Designing a minibinder for a GmrSD domain protein

The target is a Cyanobacteriota protein containing a GmrSD restriction endonuclease C-terminal domain. Its sequence, possibly just one domain, is: MQGIINQPVYSNSLIDRAKLLLGTIEASLTKEQVNPKDLTVEHVMPQKLKKEWQEMLGKNHGTIHKKLLHTLGNLTLTGYNSELSNKPFEEKLRLLRASNLTLNQYFQKVDVWNEEAIISRAKYLTERAVKVWPR

The site is mostly helical and mixes nonpolar side chains with charged ones. A 64-residue binder meets it with two helices, starting from this sequence: DEEGDEDSEEERKRLLEELKELERQIKRLIRRLERRGGDPERYEVAEFLYKNLPKLVEILKERQ

Here is the predicted structure of the unmutated complex.
Amino acid sequence: MQGIINQPVYSNSLIDRAKLLLGTIEASLTKEQVNPKDLTVEHVMPQKLKKEWQEMLGKNHGTIHKKLLHTLGNLTLTGYNSELSNKPFEEKLRLLRASNLTLNQYFQKVDVWNEEAIISRAKYLTERAVKVWPR
Amino acid sequence: DEEGDEDSEEERKRLLEELKELERQIKRLIRRLERRGGDPERYEVAEFLYKNLPKLVEILKERQ
């Protein structure tokens, strides 16, 4: 009865679409083949904000979290079998900087993961996507 | 090395303008894909971007 809403052609979740986009971007940045099945989507700012995250994000941490948690800029790919999950940003950053994925080289220049940083990464990822898609 | 709120505000304005330009580019891409009948996966991802960019633009416009 709900014509457009019931379209089966986009049964993808947000995470599935993000993984496809991020994987496509990674493939465009390197000539190495990357198997998407070995990759998982990681929330850099985690779903649970512990005190270290709240202190880094500042007094607006609740608002920032609600607005940006599930946005493209807060998502990346990892090939780790270990959980990054709720770890403080400095620990996540260390692991992201050690990643073999070219997508994660972005984190070499990142020192803080605040609202502007998340939105800046979304811009970066979108710029790459625009260059990949016109083919 | 004198960082202040003024530098942060200018960066926010630059980021806002760049996101607006990307929004226009994504809209053009979607229209091109609709006319030419591109890969369904590409179209779905382009639509995902088109829906997400306005959210980010609005966040930056609201000050923070």
């Amino acid at each position: 009865m709900q014509g457009i809403i019931n379209q089966p052609v986009y049964s993808n979740s947000l995470i599935d679409r993000a993984k496809l986009l991020l994987g496509t971007i990674e493939a465009s940045l390197t000539k190495e083949q990357v198997n998407p099945k070995d990759l998982t989507v990681e929330h850099v700012m985690p779903q649970k904000l512990k005190k270290e995250w709240q202190e880094m994000l500042g007094k607006n941490h609740g608002t920032i979290h609600k607005k940006l948690l599930h946005t493209l800029g807060n998502l990346t790919l990892t090939g780790y079998n270990s959980e990054l999950s709720n770890k403080p940003f400095e620990e996540k950053l260390r692991l992201l900087r050690a990643s073999n994925l070219t997508l994660n080289q972005y984190f070499q220049k990142v020192d803080v993961w605040n609202e502007e940083a998340i939105i800046s990464r979304a811009k970066y990822l979108t710029e790459r996507a625009v260059k990949v898609w016109p083919r | 090395d004198e960082e202040g709120d003024e530098d942060s505000e200018e960066e926010r304005k630059r980021l806002l303008e760049e996101l607006k330009e990307l929004e226009r580019q994504i809209k053009r891409l979607i229209r091109r894909l609709e006319r030419r009948g591109g890969d369904p996966e590409r179209y779905e991802v382009a639509e995902f971007l088109y829906k997400n960019l306005p959210k980010l633009v609005e966040i930056l416009k609201e000050r923070q």

All structures and binding outcomes here are computed predictions, not measurements. Mutations are always in the binder, and each variant is compared with the working design, the best so far.

1. L29N with F48E is predicted to give a far poorer binder. Originally, L29 in the first helix rests on target W133, and F48 in the second covers target L14, R17 and L21. The variant cannot be placed reliably. Polar groups probably suit these largely nonpolar contacts badly, though the two mutations' effects cannot be separated.

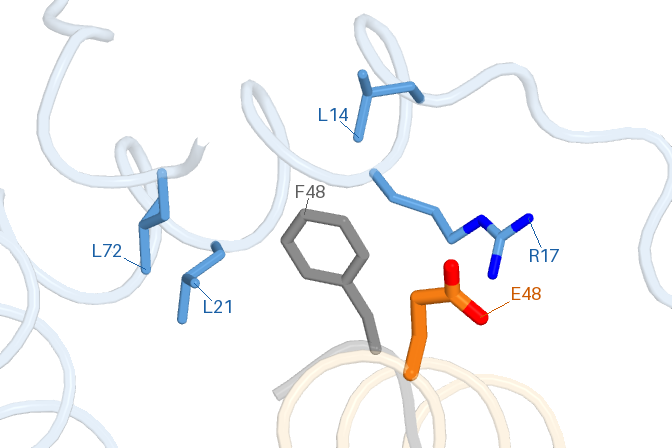
F48E is laid onto the earlier pose, with the old side chain gray, the new one orange, and target L14, R17 and L21 blue. Each close-up shows one of several predicted models, with close polar atoms joined by dashes; the text follows the consensus of the predictions, so the two can differ.

2. In the L49N variant, the modelled interaction is greatly weakened. Leucine lies against target L21 and T126, while asparagine yields no dependable pose. Burying an amide here probably costs hydrogen bonds to water without replacing them.

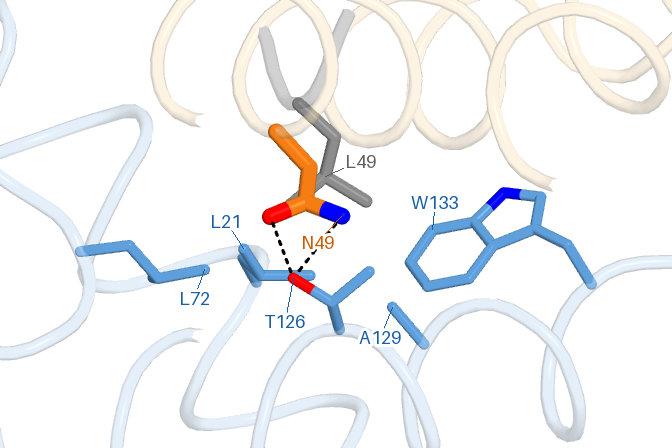
L49N is shown with target L21, T126 and W133.

3. L22F is expected to lower affinity. L22, in the first helix, fits against target K123, T126 and E127. Phenylalanine leaves the binding geometry uncertain, so contacts cannot explain the loss, but hydrophobicity alone seems insufficient here.

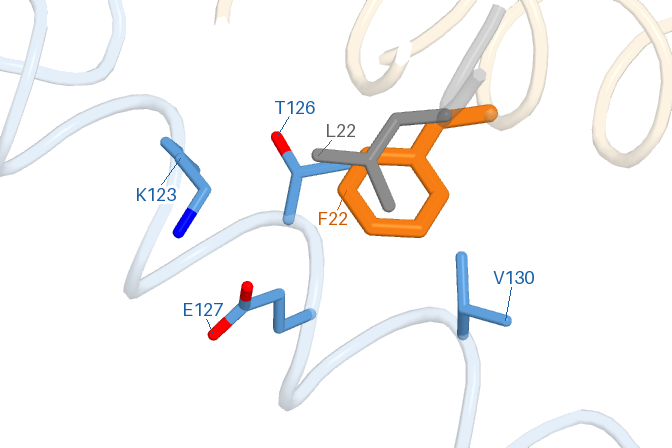
L22F appears beside target K123, T126 and E127.

4. For L29E with R42W, the computed outcome is strongly negative. Both original residues touch target W133, and binder R42 also hydrogen-bonds to the backbone of target R135. No trustworthy pose emerges. Placing a carboxylate by the target's ring, losing the arginine, or both could be responsible.

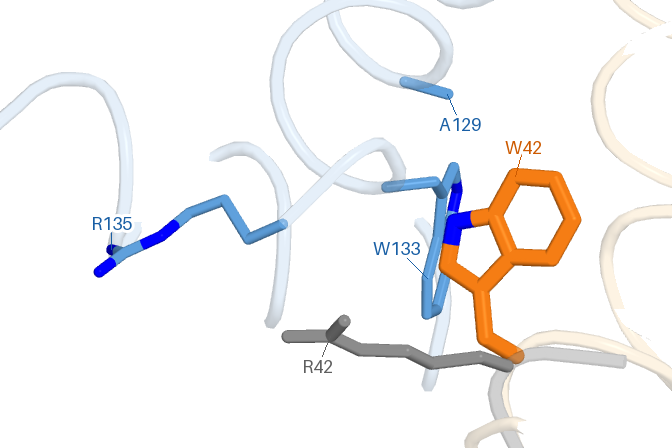
R42W is laid onto the earlier pose near target W133 and R135.

5. L49I is likely neutral for predicted binding, and L49 stays. Isoleucine keeps the contacts with target L21 and T126. Elsewhere, binder R32 gains a hydrogen bond to the target R135 backbone, and binder E11 no longer sits close to target E116. Set against asparagine, the result suggests that nonpolar character matters more at 49 than branching.

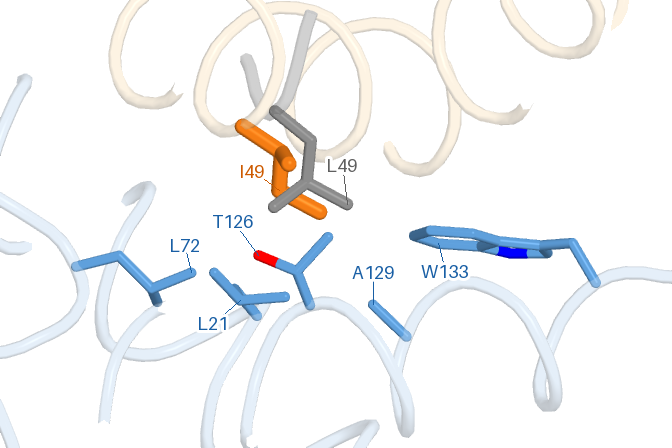
L49I is shown among target L21, T126 and A129.

6. L22E, L60I and Q64R together make a much poorer binder in the prediction. L22 meets the target around K123 and E127, L60 meets target I119, and terminal Q64 only grazes target K67. The variant has no reliable placement. Repulsion between the new glutamate and target E127 is one possible cause.

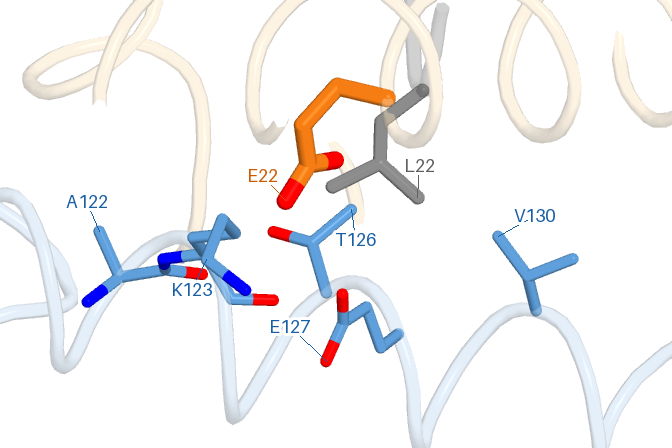
L22E is laid onto the earlier pose beside target K123, T126 and E127.

7. With L15H and F48V, the computed interaction is sharply weakened. L15 normally nestles against target I119, S120 and K123, while F48 spans target L14, R17 and L21. The new pose is uncertain, but histidine is more polar and valine much smaller, so both helices may lose nonpolar contact.

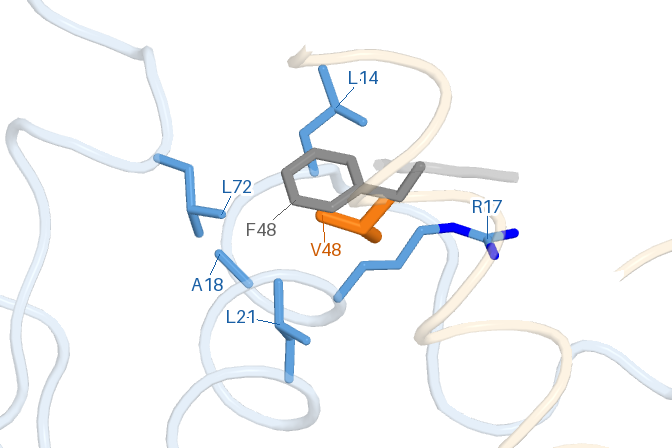
F48V appears with target L14, R17 and L21.

8. L22Q, I26V and L56A are expected to reduce affinity. The original residues contact the target helix running from I119 to V130, with binder L22 and I26 sharing target T126. No clear pose results. Each mutation adds polarity or removes carbon, plausibly loosening the fit along that helix.

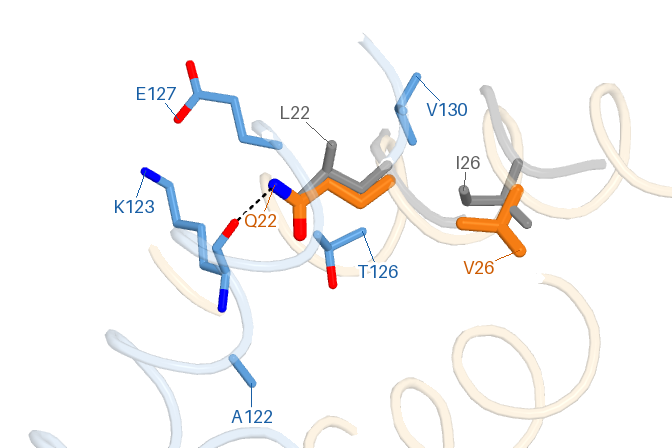
L22Q and I26V are shown with target K123, T126 and V130.

9. The computed outcome of E11R is strongly positive, and it enters the working design. Glutamate in the first helix sits close to target E116, a like charge. Arginine instead lies against E116 and forms a salt bridge. Turning repulsion into attraction probably explains the large gain.

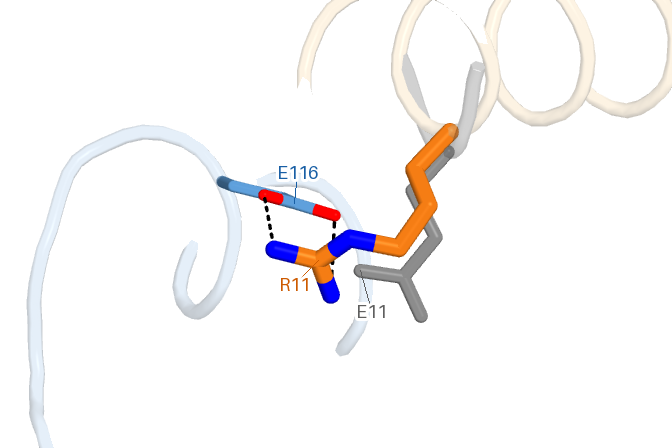
E11R is shown beside target E116.

10. L56F with L60F is predicted to be highly detrimental to binding. Both second-helix leucines touch target I119, and L56 also meets target T71. The variant cannot be positioned with confidence. Two rigid rings, one helical turn apart, may crowd this surface.

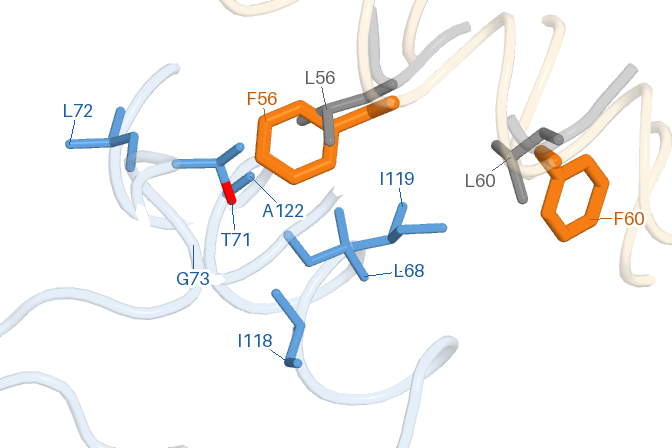
L56F and L60F appear near target L68, T71 and I119.

11. R12M, L53V and K55H give a better predicted binder, and all are kept. R12 only brushes target E115, whereas M12 rests on target E116. V53 retains leucine's contact with target T126. K55 has no steady partner, but H55 hydrogen-bonds to the backbone of target K67. Binder L49 gains target A129, while binder I26 and I59 lose target V130 and E115, respectively. No single mutation can be credited.

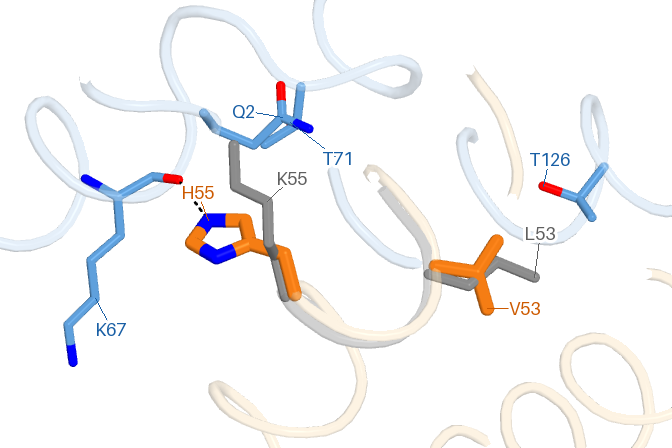
K55H and L53V are shown with target K67, T71 and T126.

12. In the N52Q variant, the modelled interaction is strengthened, and the mutation is carried forward. Both amides hydrogen-bond from the second helix to the backbone of target L72, but glutamine also settles against target T71 and L72. Its extra methylene seems to improve the fit while preserving the bond. Binder R63 also gains contact with target E115.

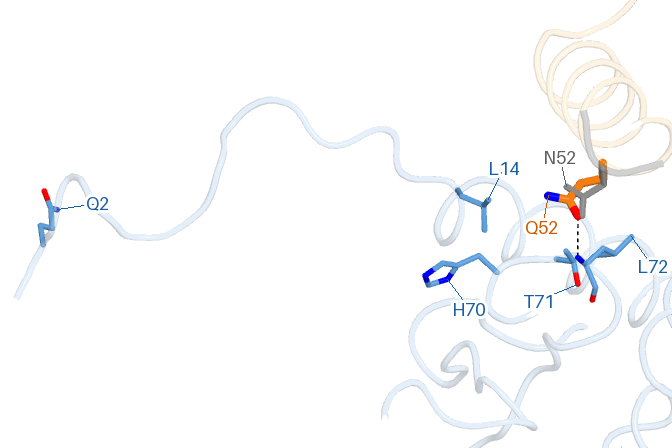
N52Q appears beside target H70, T71 and L72.

13. F48I, L60F and R63I are expected to lower affinity greatly. I48 keeps target R17 and L21 but loses L14 and A18, which the ring reaches. F60 still meets target I119. I63 touches target L68 and E115 but gives up the E115 salt bridge. Binder Q25 and Q52 also lose packing. Reduced coverage and the missing charge pair may both contribute.

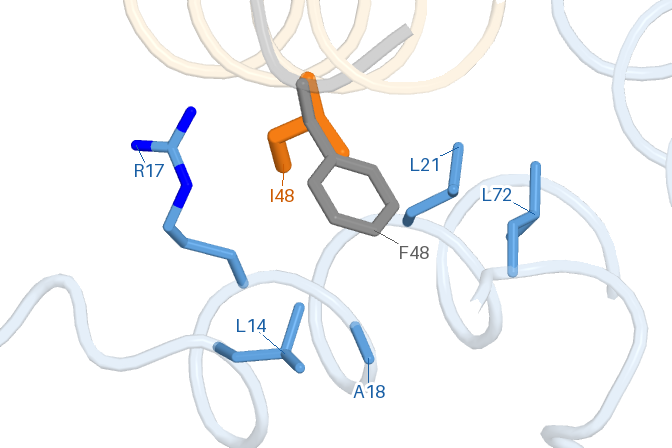
F48I is shown among target L14, R17, A18 and L21.

14. For L22M, K51L and E62V, the computed outcome is negative. Methionine keeps leucine's partners, and L51 removes a positive charge near target R17. V62, however, loses the salt bridge to target K67 and finds no steady replacement. That loss is a plausible cause, though it is not isolated.

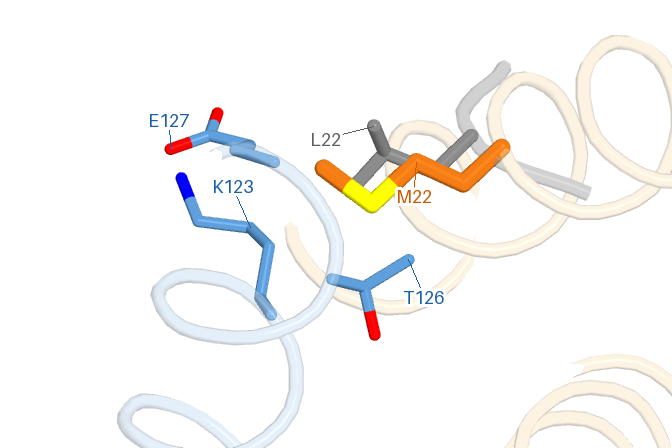
L22M appears with target K123, T126 and E127.

15. V45Q is predicted to be about neutral for binding and is not kept. Valine, in the second helix, touches target L20, L21 and W133. Glutamine loses L20 but hydrogen-bonds to target T24 and W133, while binder A46 and L49 gain contact with that tryptophan. An amide may be tolerated here because it finds partners.

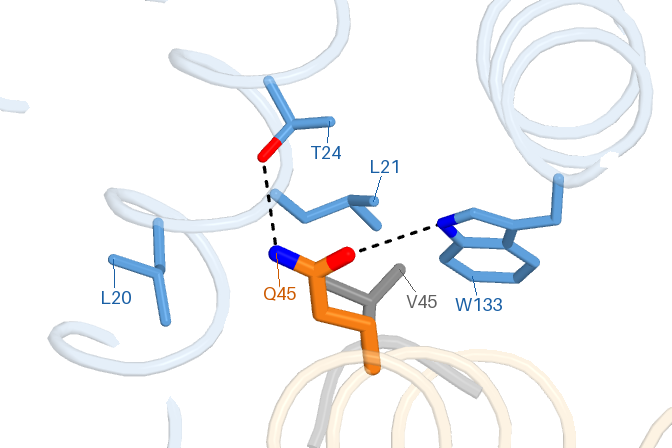
V45Q is shown with target L20, L21, T24 and W133.

16. L22Y with E44Q gives a roughly equivalent predicted binder, leaving the working design unchanged. Tyrosine retains target K123, T126 and E127, and Q44 makes fuller contact with target L20 than glutamate does. A ring can therefore fit at 22 in this background, so size alone is unlikely to explain L22F.

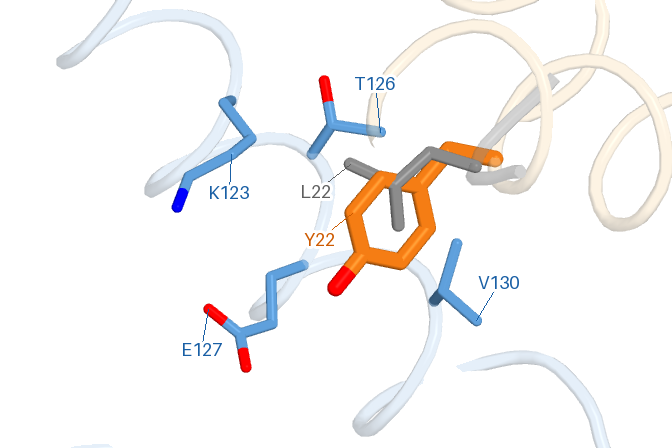
L22Y appears beside target K123, T126 and E127.

17. With L29I and E47K, the computed interaction is strengthened, and both join the working design. I29 keeps target W133 and adds target V130, which binder Q25 releases. Binder L49 also reaches W133. Position 47 has no steady target contact before or after. Better packing is a reasonable inference, but a longer-range charge effect remains possible.

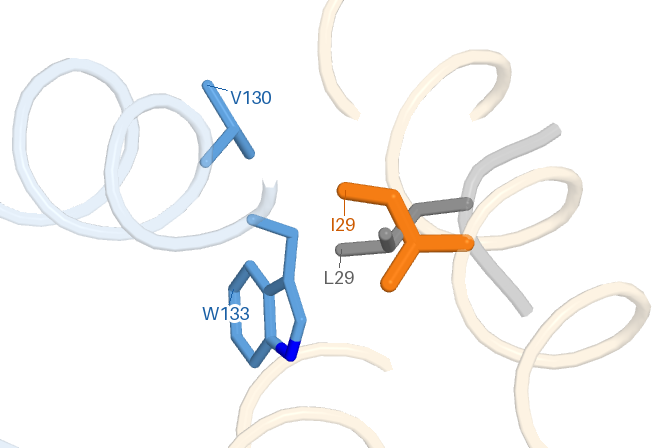
L29I is shown with target V130 and W133.

18. L22A with R42K is expected to lower affinity. Alanine loses target K123 and E127 and only skims T126, while lysine preserves arginine's contact with target W133. Binder Q25 regains target V130. The lost packing at 22 seems the likelier cause, although neither mutation is tested alone.

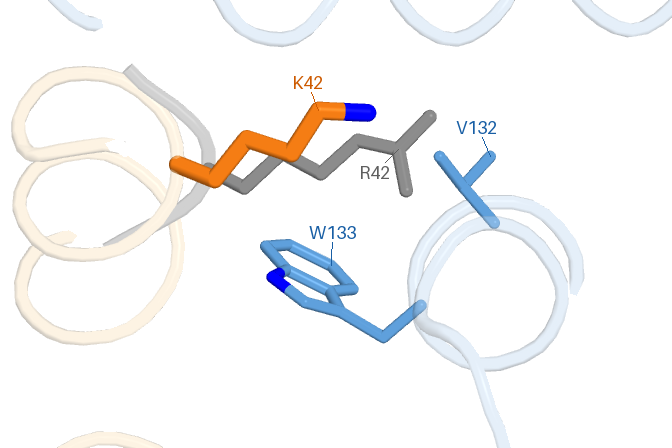
R42K appears near target V132 and W133.

The best design overall is variant 17, predicted to bind far better than the start. It carries E11R, R12M, L29I, E47K, N52Q, L53V and K55H: DEEGDEDSEERMKRLLEELKELERQIKRIIRRLERRGGDPERYEVAKFLYKQVPHLVEILKERQ

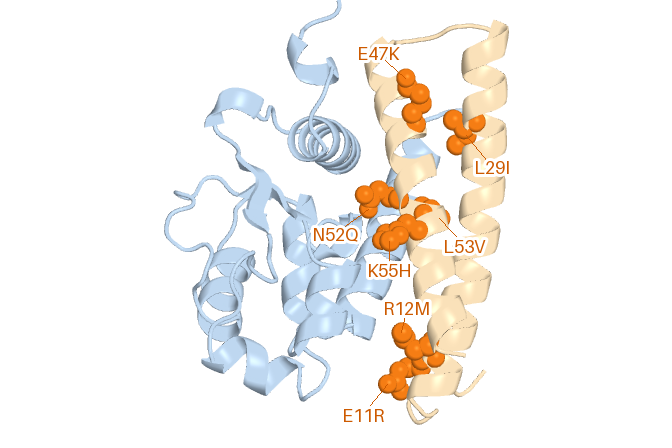
The final complex shows the target in pale blue and the binder in pale orange, with side chains that differ from the start as orange spheres.

The predictions favor a nonpolar face across both binder helices. On the first, that means leucines at 15 and 22 along the target helix bearing I119, K123 and T126, and an aliphatic residue at 29 against target W133. On the second, it means phenylalanine at 48 and leucine or isoleucine at 49 over target L21, with leucines at 56 and 60 near target T71 and I119.

Around that face, they favor polar groups with partners. The clearest cases are arginine at 11, opposite target E116, and glutamine at 52, reaching the target L72 backbone. Combined mutations also suggest keeping binder E62 and R63 paired with target K67 and E115. The predictions disfavor an acid at 11, asparagine at 49 and phenylalanine at 22. Less certainly, because other mutations accompany them, they argue against small or acidic residues at 22 and 48, and against paired aromatic rings at 56 and 60.